Researcher: The target is UniProt protein O13629: MLEAVTNPKSSLATFSKQLNGLLQAKVVVCKSVNPYFNLALENYLYENSTAKHCLLLYTNSPSVIIGRNQNPWVEANVKLCRDNFVNIIRRKSGGGTVFHDFGNLNYSVLMNREEFSHTENASIMIQALRNLGVHARLNQRHDIVLAQSQRKISGSAYKISRNRCYHHGTMLLNSDLEGVREYLRSPSTGILSKGVSSTRSPVSNTKLLKAEFIKQVISCFLLHKSHSTTTKPLSKPRASSKRLYDIEPKSVITLEQNDLLGVPSILKAVNELQSWEWTFGQTPSFKQHLESTELSVSMDISVVHGRLEKVIFSTPNATLEHELSSIPWTGLCYESGFANTFLISGIHSKEAISILKWISDSI

The starting minibinder is: DPEEKAWELAEKAFELLRKGDFDEAVRMLQDAIQTARDIGDKEMQAVALSALGLAYERLGDLQRAMDYLEQAIRVAEQTNDEYLIELIKYALEWVKKEQ

Structure prediction before any mutation:
């Protein structure tokens, strides 16, 4: 049920007008730090915006964002994230895992399929950086790197469909780069994953003020898209930074999450992004092999849709092997500590208990 | 058949917990604990309290997880099942570990 829609007809007419303005906006600056809402908003604009190009800018609270086809147990320390209130979110675009916090700015350019370019939006970001004294370039992986150190300051990914696409990325301004290592350091061993692996690169902050960078990105975006619609050559891409976004003030909208509580498709998308079935259940199938020389046992696990499909034990003790195989493993969530419930809820031999403890310590 | 009912609630709750239905598992475990208390089955009460602690660990509420596991130990110590006590203590230590 929509919590925001309790109203008489006059409030509905005002909301409809505001929503139409949003769908025509060339720039949307979202003040929400809720990563589930921000990604849902991105998809909503991707599907419904009528602007030829739309720039969305937002910041997320501390979050690990995994790519559409990645394995979260390979890319992150899932338990550490949960224990420290760091979100784990699967995005709808491909690519590798990133960490977002209050010290980075996320950008997304939504456009028609025929407008897609690997380099055009990166050029806009590079110009905005250059106008603020940061010298950067695009590398062969389509990352933006500092010109001197070659350290990565922005990674990006794409979602491309038949008619629409978006190019989105992160810009490192003042992120906690030291803290991110622990959340992205998986404790798992023995995983054979078919998912996309992240390629880690050395990173750096630009140390720019977020408000100043936002102003420059908006100015460069609007100037660049103005020239593209007229097909004029760009003769002077630089403009006075603080005045350009004032030229088209009605085409720049600032949003908060509460402005869109009445949009059912956004609410539905938020609920999907928050679901276990999306974040973990959409993981490409994988296998894991674990061994204990002390216990003379090995364990082979097949995982499908984030759940145990098959578990095979190998041990010289055939009675023990049979006992372990009789446990109903199939269908259980693949998560740290899943074996603990069998320790407590069943009657097992001492040898089986030792192995269940080992499983709890290894996954 | 209050004893059978308590056992059925606990079994369903463990199944829900293993499948990731934590909110419903918590509700069922609260019922199982009360039923076990009403019939005086301290082993069942300790098992259900332990499962509740594990459920809160999965939900990310480590303080409640430890509180319920500690309660489970105290109840289990009123039984003659030294093995159950050992297993609950293991689960408590597992919850306390950093990854």

Modeller: Every structure and binding verdict here comes from computation, not measurement.

Researcher: Binder Leu17 rests on target Thr341, and binder Tyr83 on target Ile353. Would the L17W+Y83R variant be a stronger or a weaker candidate?

Modeller: Neither; it is predicted to be equivalent, so the start remains the working design. Both replacements keep the same partners, and the larger tryptophan finds no new one.

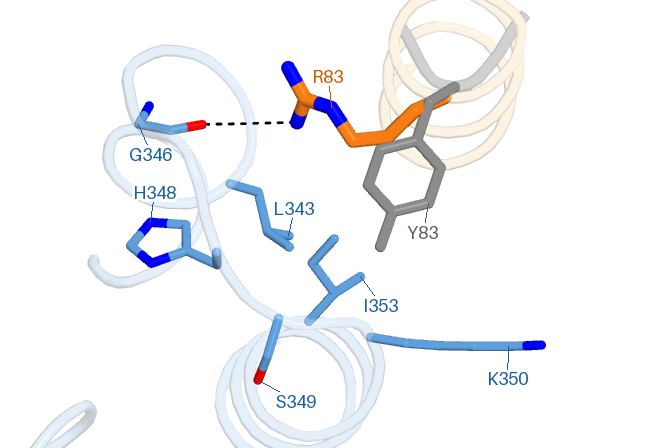
Y83R, with the old side chain gray, the new one orange, and target residues including Leu343, His348 and Ile353 blue. These views use one predicted model apiece and draw its polar contacts as dashes; a bond that most other predictions lack is treated as absent in the text.

Researcher: The backbone of binder Lys19 hydrogen-bonds to target Arg307. Will the target be bound less tightly after K19E+Y83R?

Modeller: Yes, far less tightly in the prediction, with no reliable placement of the binder. Since Y83R is tolerated alongside L17W, the charge reversal at 19 is the likelier cause.

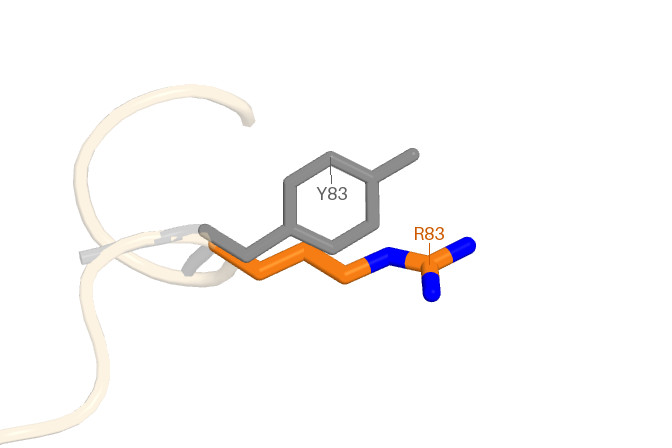
Y83R, with the old binder overlaid on the new pose and no target residue near enough to draw.

Researcher: Binder Ser50 contacts target Ile344, while binder Leu87 contacts target Leu343 and Ile353. Claim: S50L+Y83R+L87F binds better. Agree or disagree?

Modeller: Disagree; predicted binding is far worse, and the pose becomes uncertain. Larger side chains may crowd this hydrophobic patch, though no single mutation can be blamed.

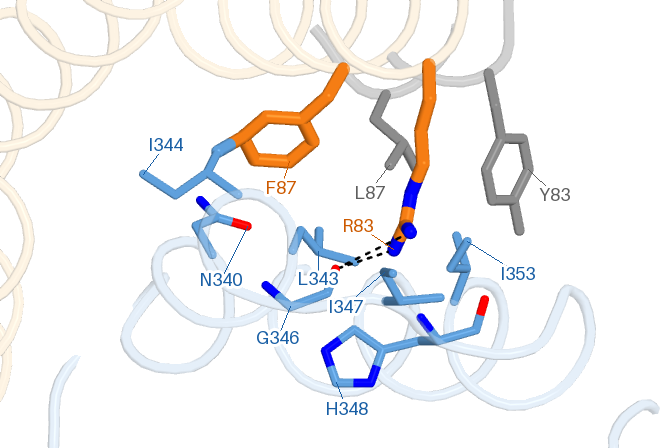
Y83R+L87F, with target residues including Leu343, Ile344 and Ile353.

Researcher: Ala91, in the binder's fifth helix, only grazes target Ile344. Would A91V be stronger or weaker?

Modeller: Far stronger by prediction, and it becomes the working design. Valine packs against target Asn340 and Ile344, and binder Phe14 now reaches that isoleucine too. The extra methyl groups probably fill a gap that alanine leaves open.

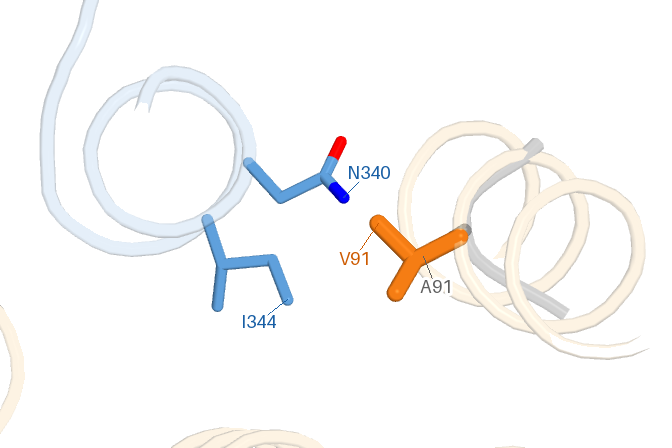
A91V, with target Asn340 and Ile344.

Researcher: Binder Leu17 now lacks a steady partner, while Tyr83 still meets target Ile353. Will binding be less tight after L17F+Y83R+V91A?

Modeller: Yes, computed binding is much weaker. Binder Phe17 reaches target Thr341 and binder Arg83 hydrogen-bonds to the target's His348 backbone, but the packing at 91 fades. Given the effect of A91V alone, losing valine is the likely reason.

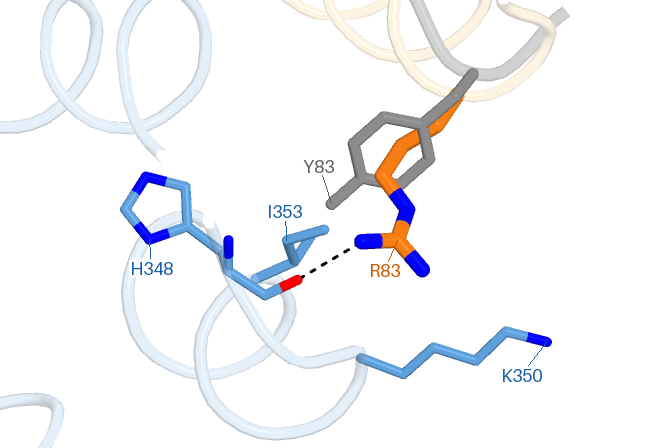
Y83R, with target His348, Lys350 and Ile353.

Researcher: Binder Arg18 lies against target Leu332, Thr341 and Phe342 amid hydrogen bonds. Binder Trp94 covers target Lys79, Ser336, Gly337 and Ser360, and binder Gln99 touches that same lysine. Claim: R18Q+W94L+Q99D beats the working design.

Modeller: Disagree; it is predicted to bind far worse, without a dependable pose. Shortening two broadly contacting side chains plausibly removes too much packing, but the three mutations cannot be separated.

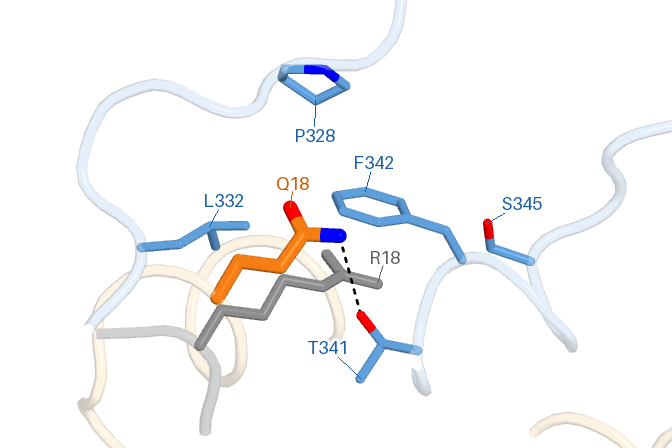
R18Q, with target residues including Leu332, Thr341 and Phe342.

Researcher: Binder Phe14 covers target Thr341, Ile344 and Ser345, binder Phe22 skims target Glu335, and binder Tyr83 meets target Ile353. Would F14E+F22N+Y83F be stronger or weaker?

Modeller: Much weaker, as modelled. In the binder, Glu14 only hydrogen-bonds to target Ser345, Asn22 has no steady partner, and Phe83 keeps target Ile353. Putting a charge in place of an aromatic ring beside target Ile344 may be the main cost.

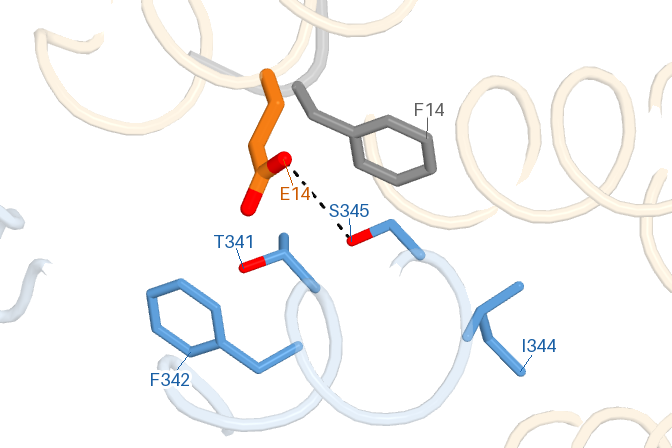
F14E, with target Thr341, Phe342, Ile344 and Ser345.

Researcher: Trp7, Ala10 and Leu17, in the binder's first helix, make no lasting target contact, unlike its Tyr83. Will binding be less tight after W7R+A10L+L17M+Y83R?

Modeller: No, it is predicted to be tighter, and all four mutations join the working design. Binder Arg7 and Leu10 stay off the target, Met17 brushes target Thr341, and Arg83 lightly meets target Leu343, Gly346 and Ile353. Binder Arg18 even loses hydrogen bonds, so the contacts don't explain the gain.

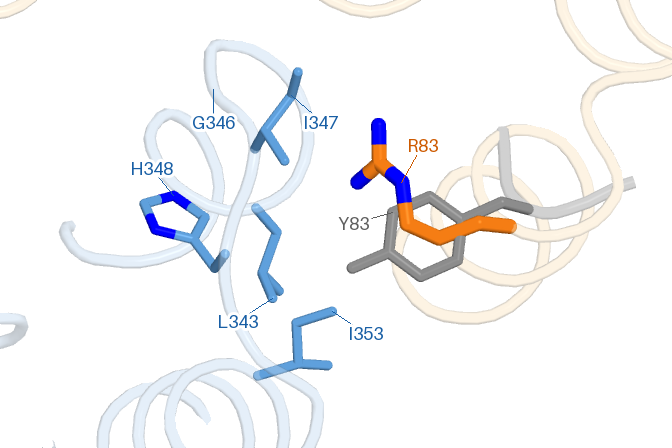
Y83R, with target residues including Leu343, Gly346 and Ile353.

Researcher: Binder Ser50 rests on target Ile344, binder Arg58 forms a salt bridge with target Glu335, and binder Val91 now only skims target Asn340, Leu343 and Ile344. Claim: S50A+R58Y+V91L binds better.

Modeller: Disagree; it is computed to be about equal and isn't kept. Binder Tyr58 packs and hydrogen-bonds at target Gly337, and binder Leu91 settles against target Asn340 and Ile344. Losing the salt bridge and loosening contact at 50 may offset these gains.

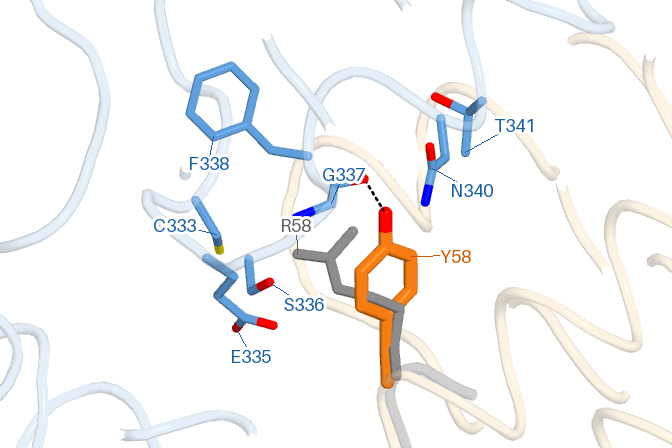
R58Y, with target residues including Glu335, Ser336 and Gly337.

Researcher: Binder Val91 still has those light contacts, and nearby Glu93 has no steady ones. Would V91L+E93R be stronger or weaker?

Modeller: Slightly stronger in the prediction, making it the working design. Binder Leu91 packs against target Asn340 and Ile344, and binder Met17 against target Thr341, while binder Arg93 finds no partner. Leucine's longer reach may help, although binder Ser50 and Leu54 lose packing with target Ile344.

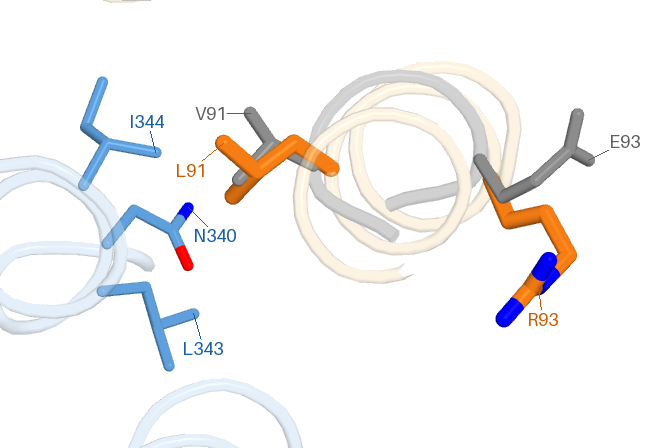
V91L+E93R, with target Asn340, Leu343 and Ile344.

Researcher: Ala51, in the binder's third helix, just brushes target Ile344. Will binding be less tight after A51I?

Modeller: No, it is expected to be equally tight, and alanine stays. Isoleucine packs against target Thr341 and Ile344, but binder Phe14, Arg18 and Arg58 each lose some packing. The added bulk seems merely to redistribute contact.

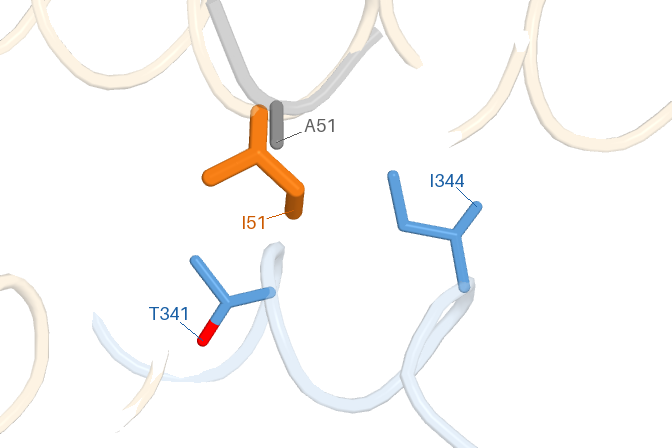
A51I, with target Thr341 and Ile344.

Researcher: Binder Glu11 and Arg93 lack steady partners, and binder Ser50 now only grazes target Ile344. Claim: E11Y+S50A+R93E binds better.

Modeller: Disagree; the prediction is about equal, so the working design stands. Binder Tyr11 and Glu93 remain unengaged, and Ala50 keeps the light contact, which probably explains the indifference.

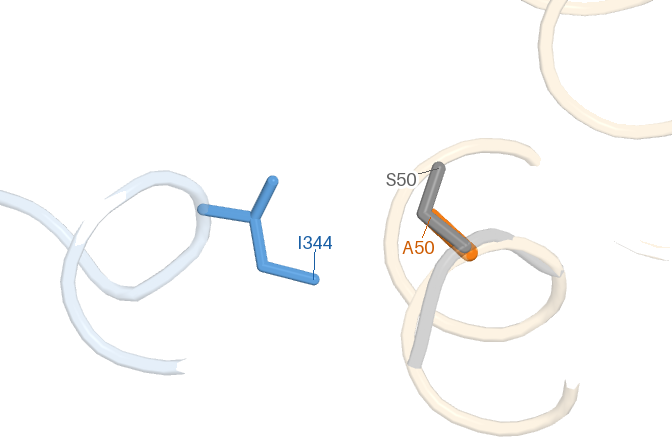
S50A, with target Ile344.

Researcher: Binder Leu54 sits against target Asn340 and Thr341. Would S50A+L54F+R93E be stronger or weaker?

Modeller: Weaker, the prediction suggests. Phenylalanine keeps leucine's partners, but binder Met17 loses its packing with target Thr341, and binder Glu57 its salt bridge with target Lys79. The other two mutations are tolerated alongside E11Y, so the bulky ring is the likely cause.

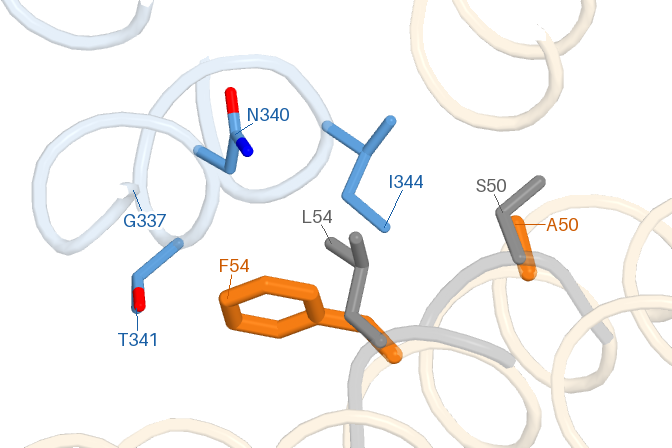
L54F+S50A, with target Gly337, Asn340, Thr341 and Ile344.

Researcher: Binder Arg18 now lies along target Pro328, Leu332 and Phe342. Will binding be less tight after R18M+S50A+R93E?

Modeller: No, it is modelled as equally tight, and the working design is unchanged. Methionine retains target Leu332 and Phe342, while binder positions 50 and 93 behave as before. At this stage, arginine's long nonpolar stem may matter more than its charge.

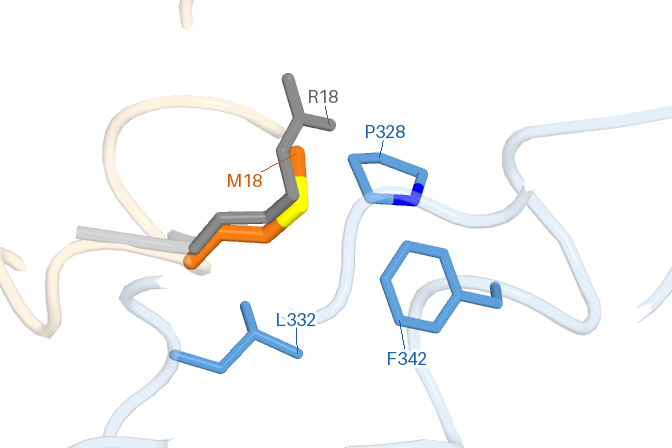
R18M, with target Pro328, Leu332 and Phe342.

Researcher: Which design is best overall?

Modeller: The one carrying W7R+A10L+L17M+Y83R+A91L+E93R, which has a confidently modelled interface and is predicted to bind far better than the start: DPEEKARELLEKAFELMRKGDFDEAVRMLQDAIQTARDIGDKEMQAVALSALGLAYERLGDLQRAMDYLEQAIRVAEQTNDERLIELIKYLLRWVKKEQ

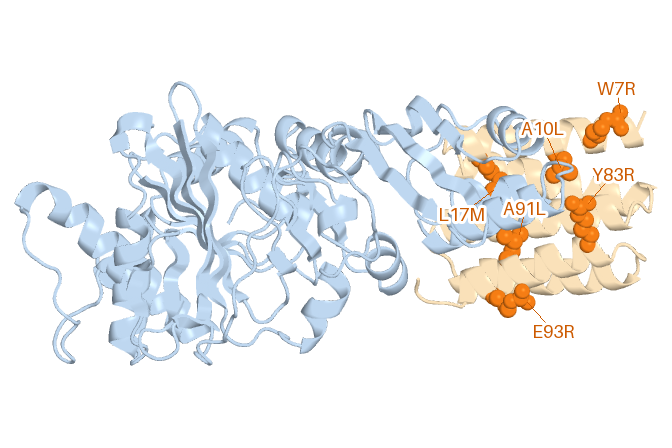
The final complex, with the target pale blue, the binder pale orange, and side chains that differ from the start as orange spheres.

Researcher: What does this target want from a binder?

Modeller: The predictions favor well-fitted hydrophobic packing along the target helix from Asn340 to Ile344. The clearest preference is valine or leucine over alanine at binder position 91. Around it, keep binder Phe14, Leu54 and Leu87, plus a long side chain, arginine or methionine, at 18.

Binder Tyr90 and Trp94 add aromatic packing and hydrogen bonds around target Lys357 and Ser360. Salt bridges join binder Glu57 to target Lys79 and Arg82, binder Arg58 to target Glu335, and binder Lys97 to target Asp361, though none of these positions is varied alone. Binder positions 11 and 93 appear permissive.

Mostly from combined mutations, the predictions argue against glutamate at binder positions 14 or 19, extra bulk at 50, 54 or 87, and shortening 18 and 94 together. They give no reason to add a contact at the expense of existing ones.